# A nanobody against a restriction-modification specificity domain

A loop tryptophan, flanked by an aspartate and a tyrosine, marked this site on a type I restriction modification DNA specificity domain-containing protein from a Sphingobacteriaceae bacterium. The site also took in a second loop, a strand and a helical face. All structures and effects described here came from computation, not from experiment.

Target sequence: MLKNKIKTHKIGNKYNQPHFFILNRGRNSGKPSPDWYSNSFVFLADSDDECWHYYYLCQALWQGKYFHQLLIGSVIEFIRIDEFAMALHHANITISQNRADYEEMVGYFKQLDEHQAKLNKQIKLIHQVRQSMVYKMLHK

Starting nanobody: QVQLVESGGGLVQPGGRLRLSCAASGFTFSKSGMQWYRQSPGTERELVAAIRAADGSTDYGDSVKGRFTISRDNAKTTVYLEMNSLKPEDTATYYCSATAYFRMYWGRGTQVTVSS

Predicted starting complex, target first:
Amino acid sequence: MLKNKIKTHKIGNKYNQPHFFILNRGRNSGKPSPDWYSNSFVFLADSDDECWHYYYLCQALWQGKYFHQLLIGSVIEFIRIDEFAMALHHANITISQNRADYEEMVGYFKQLDEHQAKLNKQIKLIHQVRQSMVYKMLHK
Amino acid sequence: QVQLVESGGGLVQPGGRLRLSCAASGFTFSKSGMQWYRQSPGTERELVAAIRAADGSTDYGDSVKGRFTISRDNAKTTVYLEMNSLKPEDTATYYCSATAYFRMYWGRGTQVTVSS
């Protein structure tokens, strides 16, 4: 069971195990990261391979909006640690039974990540162009 | 191989300023969270400041909020700690820390002494 591997992260905690963090407040709850969040769980792995496995699984679930069904709260949404741990555990059982389909999906997600990065760069350039045009207009 | 090298420590009077630097190598700096910890003899290391790789957000220990500022320069692969309004209680060995490859790494530390 993953319950013993997922704990609430407190700022300043030090970990000797392989680990990653999971945002637990806001609309993006469930998003994993190798560095900490101020509002996060920590996943403590027994090995590097286990850490990478669950990190990528959590990332895939978050990119697919899977954790949205677990969001609670009306002003600031959050996920309860026990609900998160159970959802991740259940997903891991399911992907273990469907490994080839899961690996294919992850491959497509990598391609989508690359495309999304290019689109984000274009959005940033549009913002920069607008900013430059306004500056030039106002300093004629 | 992860390497973290702190510099900028020294002796300073109360109310003084210091800037610590931590040169990092052996990992993808721009994707790693960076932290400063400190330790006085007989105590455990305590968090001073942290800066996230993803969005550059920061957090601070309660005793240094408003006085210390962490920043990072991804081009120089360096993290900084700007220390203002220093107090004798800030005397400690300051350690740079990085989270890389899902593990924490530590530098050797630099001594800061705040004394008349």

Numbering runs sequentially along each chain and follows no antibody scheme. Each mutant was made from the running best and compared with it.

## The CDR2 and CDR3 contacts

Carrying Arg52 to Phe and Arg103 to Ser, the binder was predicted to attach far less firmly. In CDR2, Arg52 had lain against target Asp35, Trp36 and Tyr37 and hydrogen-bonded to the Trp36 backbone. In CDR3, Arg103 had touched target Pro18 and formed a salt bridge with Asp48. Neither replacement was charged and no reliable pose emerged, but the two effects could not be separated.

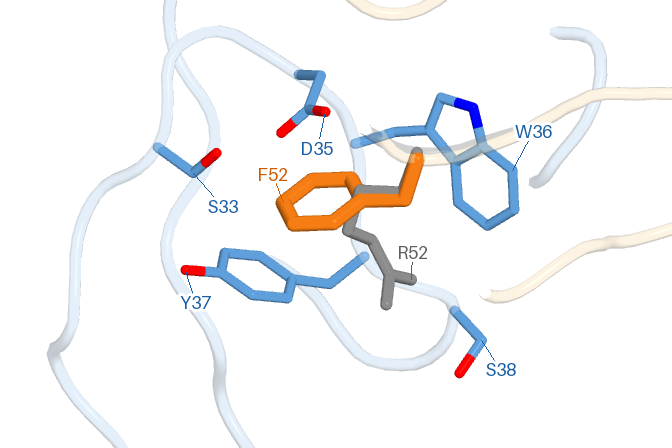
Arg52 to Phe, overlaid on the earlier pose near target Asp35, Trp36 and Tyr37, with the old side chain gray, the new one orange and target residues blue. The close-ups each come from a single predicted structure, whose polar contacts are dashed; the text goes by what most predictions agree on, which may be fewer bonds.

For Phe102 to Tyr, the computed call was binding greatly weakened. This CDR3 residue had hydrogen-bonded through its backbone to target His19 and nestled among His19, Phe20, Pro34, Cys51, Trp52 and Tyr55. The mutant could not be placed with confidence, suggesting that this largely nonpolar pocket had no room or partner for a hydroxyl.

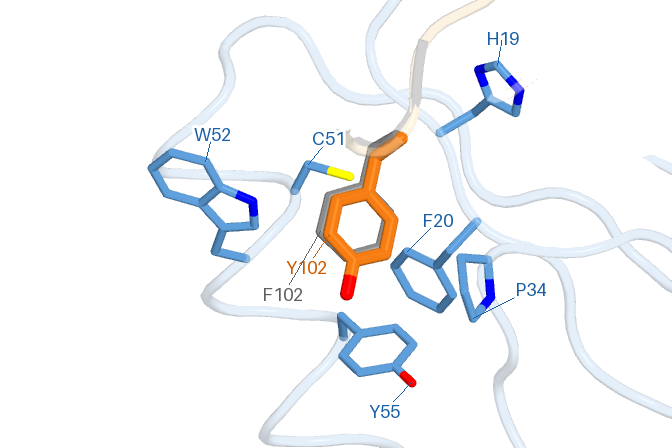
Phe102 to Tyr among target His19, Phe20, Pro34, Cys51, Trp52 and Tyr55.

## Around the target's Asp35 and the neighbouring strand

The predicted verdict on Gly33 to Lys, in CDR1, was a large loss. Glycine had only grazed target Asp35. Lysine might have paired with that carboxylate, but no dependable pose was found, perhaps because the side chain was too long for the space.

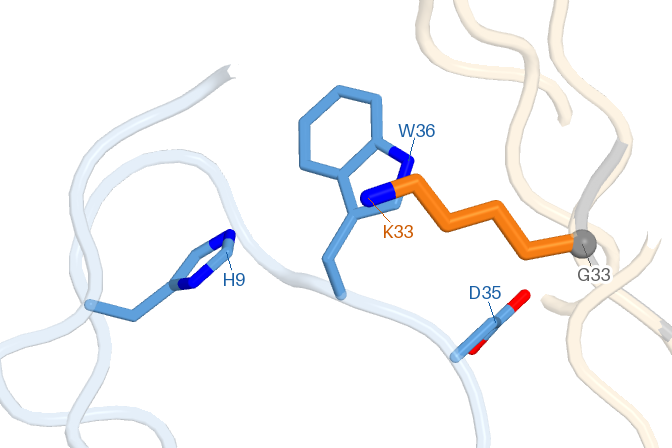
Gly33 to Lys, overlaid on the earlier pose near target Asp35 and Trp36.

After Gly33 to Ile, the modelled interface was about as stable as before. Isoleucine rested on target Asp35 and Trp36 and made a backbone hydrogen bond to Asp35. Losses elsewhere may have offset this: binder Tyr37 and Ala53 lost their hydrogen bonds to target Gly12 and Asp35, respectively, and binder Arg52 left target Tyr37.

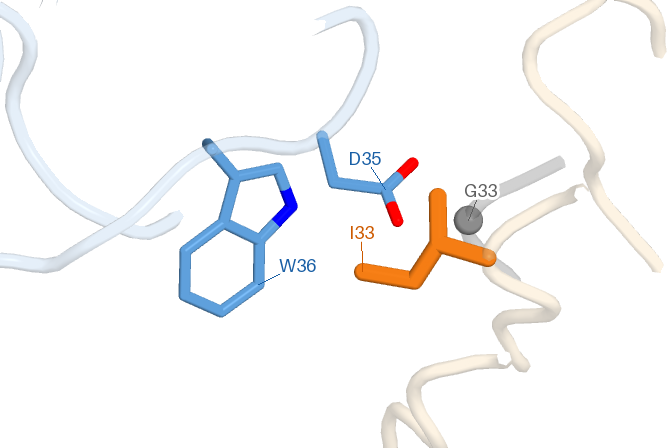
Gly33 to Ile beside target Asp35 and Trp36.

Gly33 to Ser was flagged as making little difference to predicted affinity. Serine hydrogen-bonded to target Asp35 and touched Trp36, but binder Ala53 lost its bond to Asp35 and binder Asp59 came off Trp36. This again looked like an exchange of contacts.

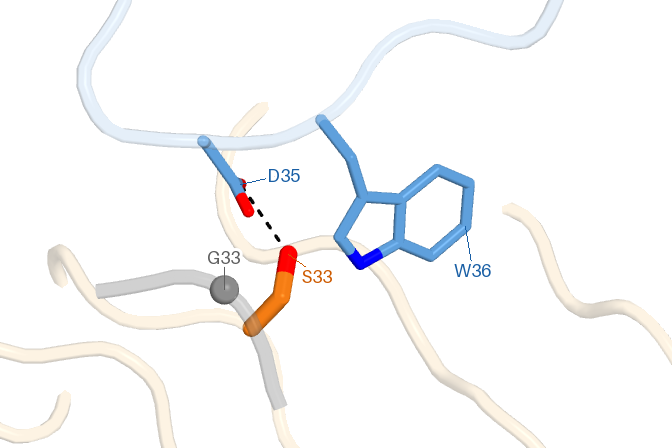
Gly33 to Ser beside target Asp35 and Trp36.

With Arg52 to Gln and Ala53 to Gln in CDR2, the binder was expected to hold less firmly. Gln52 kept both the contact with target Trp36 and the bond to its backbone, but lacked arginine's contacts with Asp35 and Tyr37. Gln53 retained the backbone bond to Asp35 and leaned against it, while binder Tyr37 lost its bond to target Gly12. Giving up a positive charge near Asp35 may have contributed.

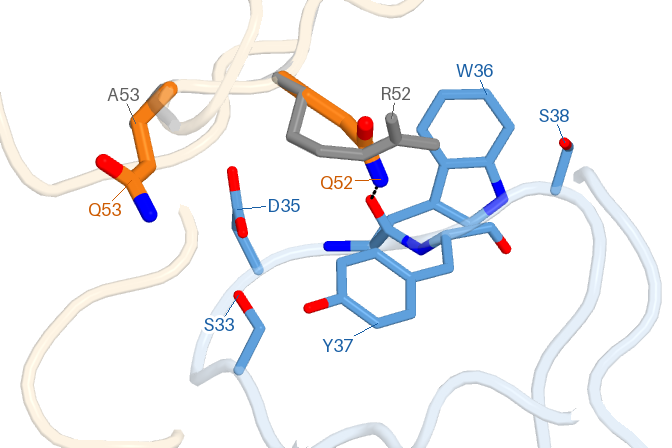
Arg52 to Gln and Ala53 to Gln near target Asp35, Trp36 and Tyr37.

For Arg103 to Lys with Met104 to Phe, predicted binding was much weaker, with no trustworthy pose. Lysine kept the charge, but may not have matched arginine's reach toward target Asp48. Alternatively, a rigid ring may have fitted badly where the flexible Met104 had lain against target Lys14.

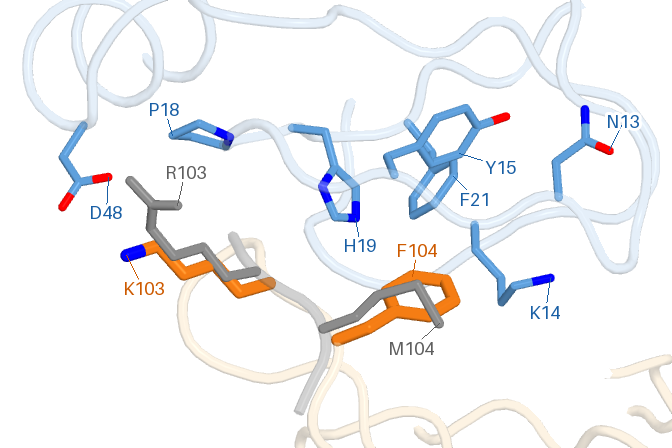
Arg103 to Lys and Met104 to Phe near target Lys14, Pro18 and Asp48.

Gly33 to Tyr was assessed as a predicted loss. The ring reached target Phe21, Pro34, Asp35 and Trp36, and the backbone bonded to Asp35, far exceeding glycine's contact. These contacts did not explain the result, though crowding was possible.

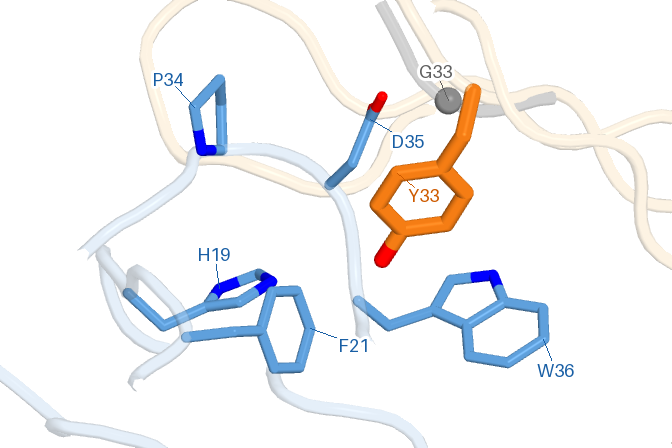
Gly33 to Tyr among target Phe21, Pro34, Asp35 and Trp36.

## CDR3 and the surface around Trp36

After Thr99 to Leu in CDR3, the modelled interface was plausibly more stable. Threonine had only brushed target His19 and Pro34, whereas leucine settled against Trp36. Covering the indole with a nonpolar side chain probably outweighed the loss of binder Asp59's packing on that residue. This mutant became the running best.

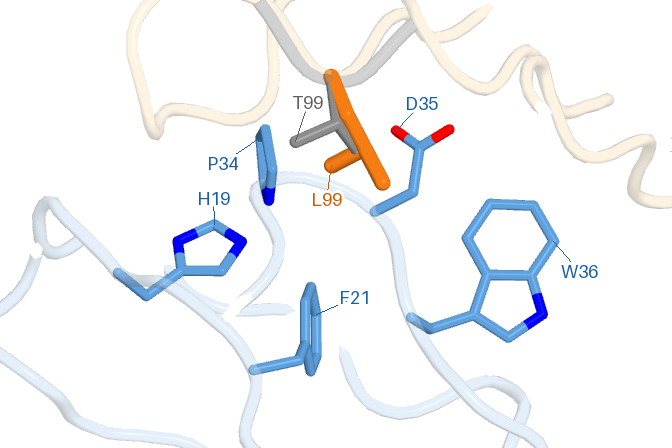
Thr99 to Leu near target His19, Pro34 and Trp36.

Arg103 to Thr was flagged for a large drop in predicted affinity, and its pose was uncertain. Threonine was too short and lacked the charge to reproduce the salt bridge to target Asp48. Made alone, this change showed that the model depended on Arg103, probably for that bridge and its contact with target Pro18.

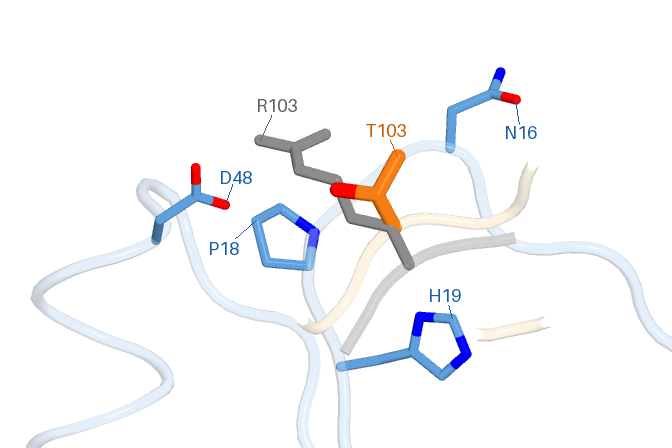
Arg103 to Thr, overlaid on the earlier pose near target Pro18 and Asp48.

Carrying Phe102 to Leu, the binder was predicted to attach more firmly. Leucine kept the backbone-to-backbone bond with target His19 and the packing on Pro34, Cys51, Trp52 and Tyr55. It gave up the other His19 bond and the packing on His19 and Phe20. The gain despite these losses suggested that a compact nonpolar side chain sat more comfortably here than either ring. The change joined Leu99 in the running best.

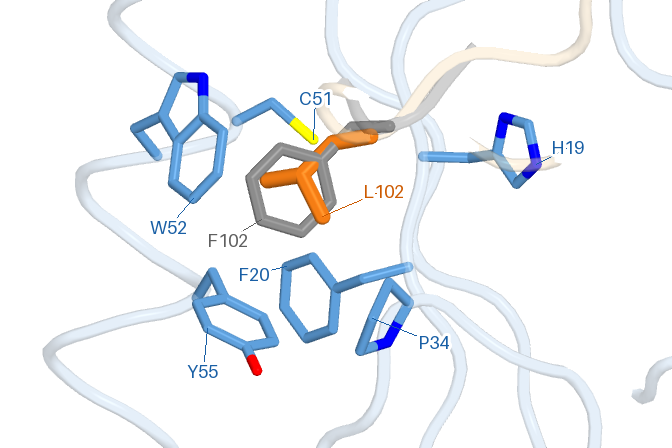
Phe102 to Leu among target His19, Phe20, Pro34, Cys51, Trp52 and Tyr55.

For Asp59 to Gly in CDR2, the computed call was binding sharply weakened, without a settled pose. In the running best, Asp59 had touched target Ile11 and hydrogen-bonded to Trp36. Glycine had no side chain for either role and may also have loosened the binder's backbone.

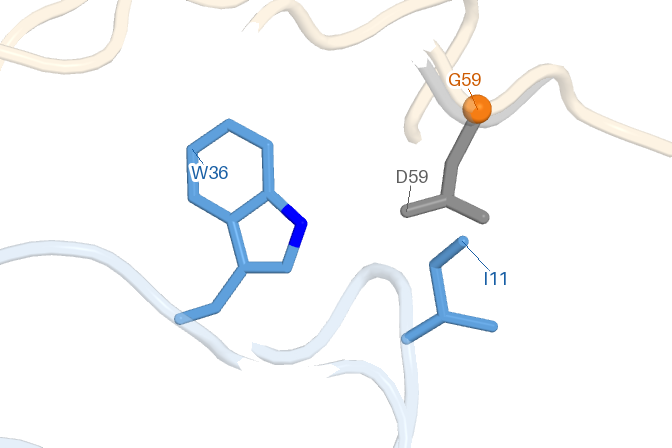
Asp59 to Gly, overlaid on the earlier pose near target Ile11 and Trp36.

The predicted verdict on Tyr101 to Phe with Arg103 to Val was a heavy loss, and no convincing pose formed. Tyr101 had scarcely met target Trp52, while valine could not bridge to target Asp48. Given the threonine result, losing Arg103 was the likelier cause, and the effect of Phe101 remained unknown.

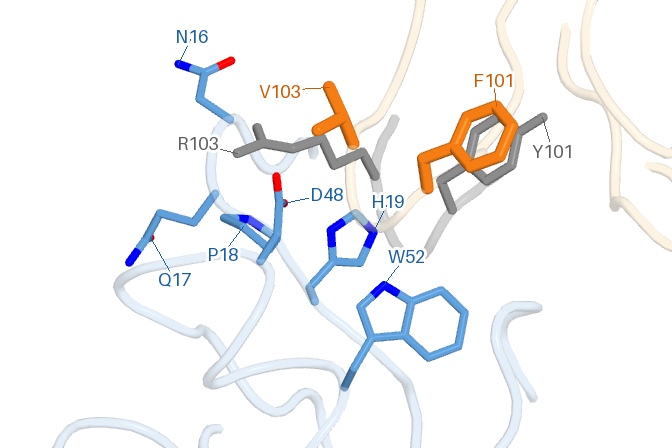
Tyr101 to Phe and Arg103 to Val, overlaid on the earlier pose near target Pro18, Asp48 and Trp52.

After Gly33 to Tyr, now alongside Leu99 and Leu102, the interface was predicted to be far less stable. Gly33 had by then formed a backbone hydrogen bond to target Asp35, and the mutant had no reliable pose. The penalty exceeded the earlier one, possibly because Leu99 now occupied space beside target Trp36 that the ring needed.

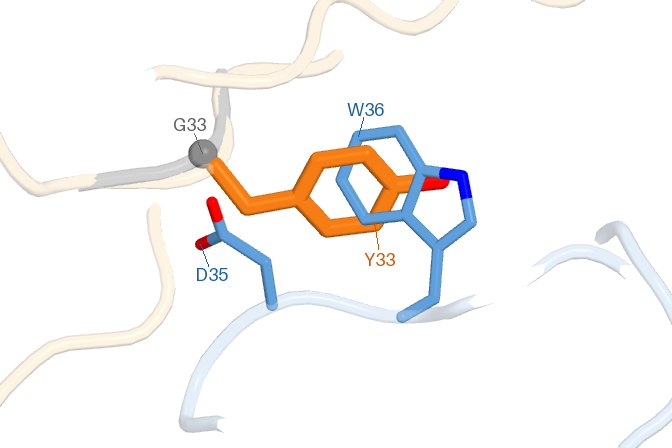
Gly33 to Tyr, overlaid on the earlier pose near target Asp35 and Trp36.

## The Lys14 loop and the other edges of the site

Leu102 to Glu with Met104 to Asn was flagged for a steep fall in predicted affinity, with no credible pose. Glutamate would have brought a charge into the nonpolar pocket by target Trp52 and Tyr55, and the shorter asparagine may have missed target Lys14. Neither change was tested alone.

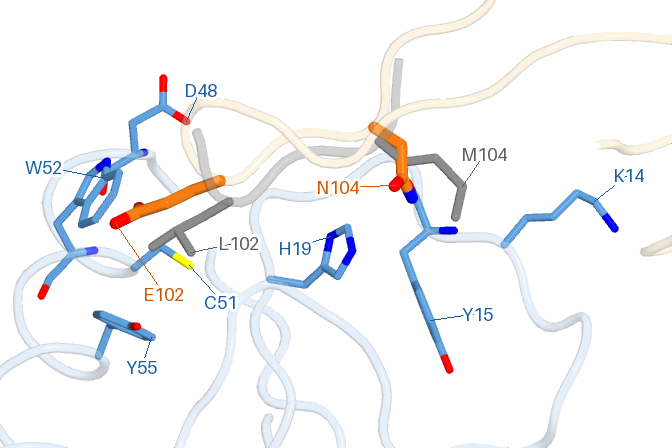
Leu102 to Glu and Met104 to Asn, overlaid on the earlier pose near target Lys14, His19, Trp52 and Tyr55.

With Ser32 to Ala and Met104 to Gln, the binder was expected to grip more firmly. Gln104 traded methionine's contact with target Lys14 for a hydrogen bond to the backbone of target Tyr15. In CDR1, Ser32 had only skimmed target Asp35, Ala32 made no lasting contact, and binder Gly33 lost its bond to Asp35. The new hydrogen bond was a plausible source of the gain, though Ala32 could have contributed. Both changes entered the running best.

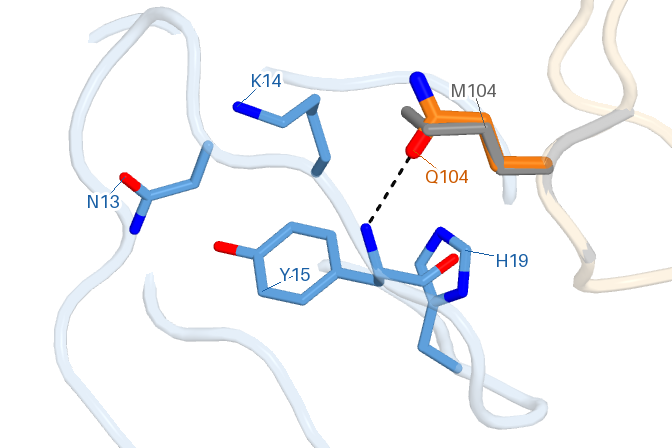
Met104 to Gln near target Asn13, Lys14, Tyr15 and His19.

For Gln104 to Leu, predicted binding was greatly weakened and the pose was unresolved. Leucine's side chain could not hydrogen-bond to the target Tyr15 backbone. Since methionine had been tolerated without that bond, leucine's branched shape may also have mattered.

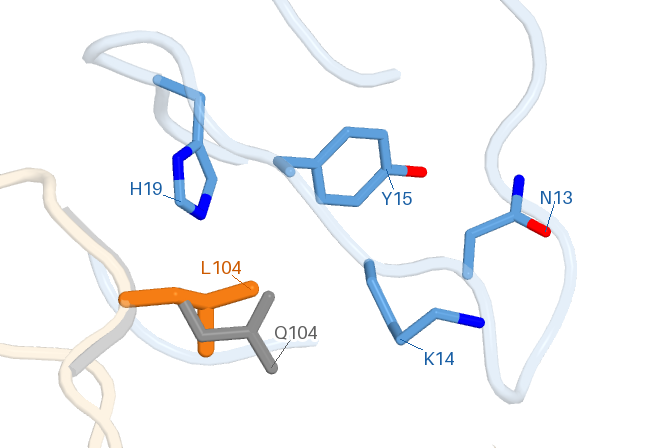
Gln104 to Leu, overlaid on the earlier pose near target Lys14 and Tyr15.

Arg52 to Gly with Ala53 to Ser was assessed as a large predicted loss. Ser53 kept the backbone bond to target Asp35 and added another hydrogen bond to it. Gly52, however, hardly reached Asp35 and lost arginine's bond to the target Trp36 backbone, which the serine apparently could not make up for.

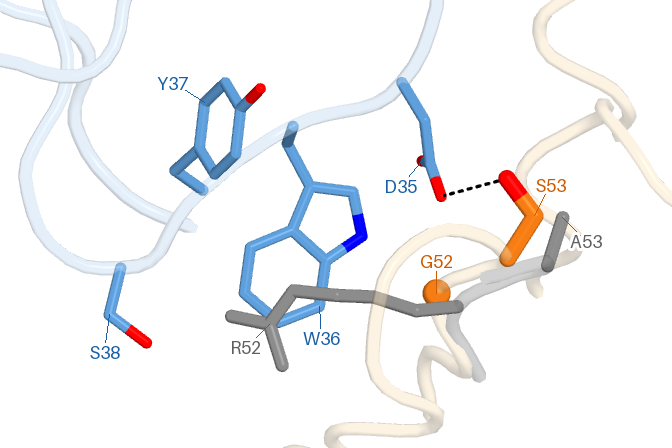
Arg52 to Gly and Ala53 to Ser near target Asp35, Trp36 and Tyr37.

## The whole interface

The best design overall carried Ser32 to Ala, Thr99 to Leu, Phe102 to Leu and Met104 to Gln. Its modelled interface was confident, and its predicted binding was far better than at the start.

Final nanobody: QVQLVESGGGLVQPGGRLRLSCAASGFTFSKAGMQWYRQSPGTERELVAAIRAADGSTDYGDSVKGRFTISRDNAKTTVYLEMNSLKPEDTATYYCSALAYLRQYWGRGTQVTVSS

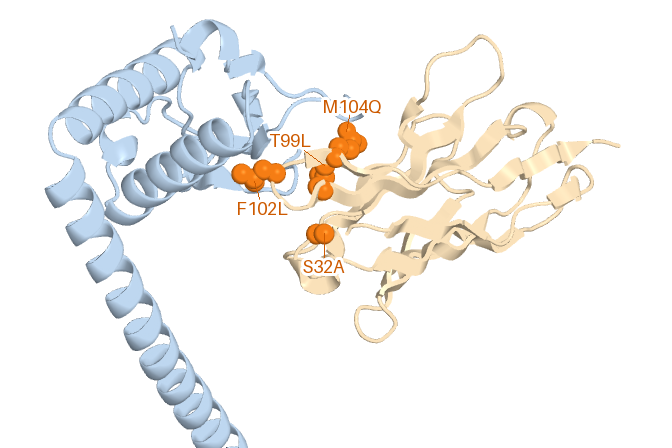
The final complex, with the target pale blue, the binder pale orange and side chains that differ from the start as orange spheres.

The predictions favored a CDR3 with distinct chemistry at each contact: nonpolar Leu99 against target Trp36, compact Leu102 in the pocket of Pro34, Cys51, Trp52 and Tyr55, and Arg103 reaching Asp48. Binder position 104 appeared to suit a long, unbranched side chain, ideally one able to bond to the target Tyr15 backbone.

In CDR2, they favored keeping Asp59 beside target Ile11 and Arg52 at the Trp36 backbone, though Arg52 was never changed alone. Binder Ala50 on Trp36 and the Ala53 backbone bond to Asp35 supported this patch. Framework residues Tyr37, Arg45, Leu47 and Trp106, none of them varied, held the target loop from Gly12 to Lys14.

The changes to avoid in the binder were lysine or tyrosine at 33, tyrosine and probably a charge at 102, leucine at 104, glycine at 59, and replacement of Arg103 or, less certainly, Arg52. Extra contacts around target Asp35 did not by themselves improve predicted binding.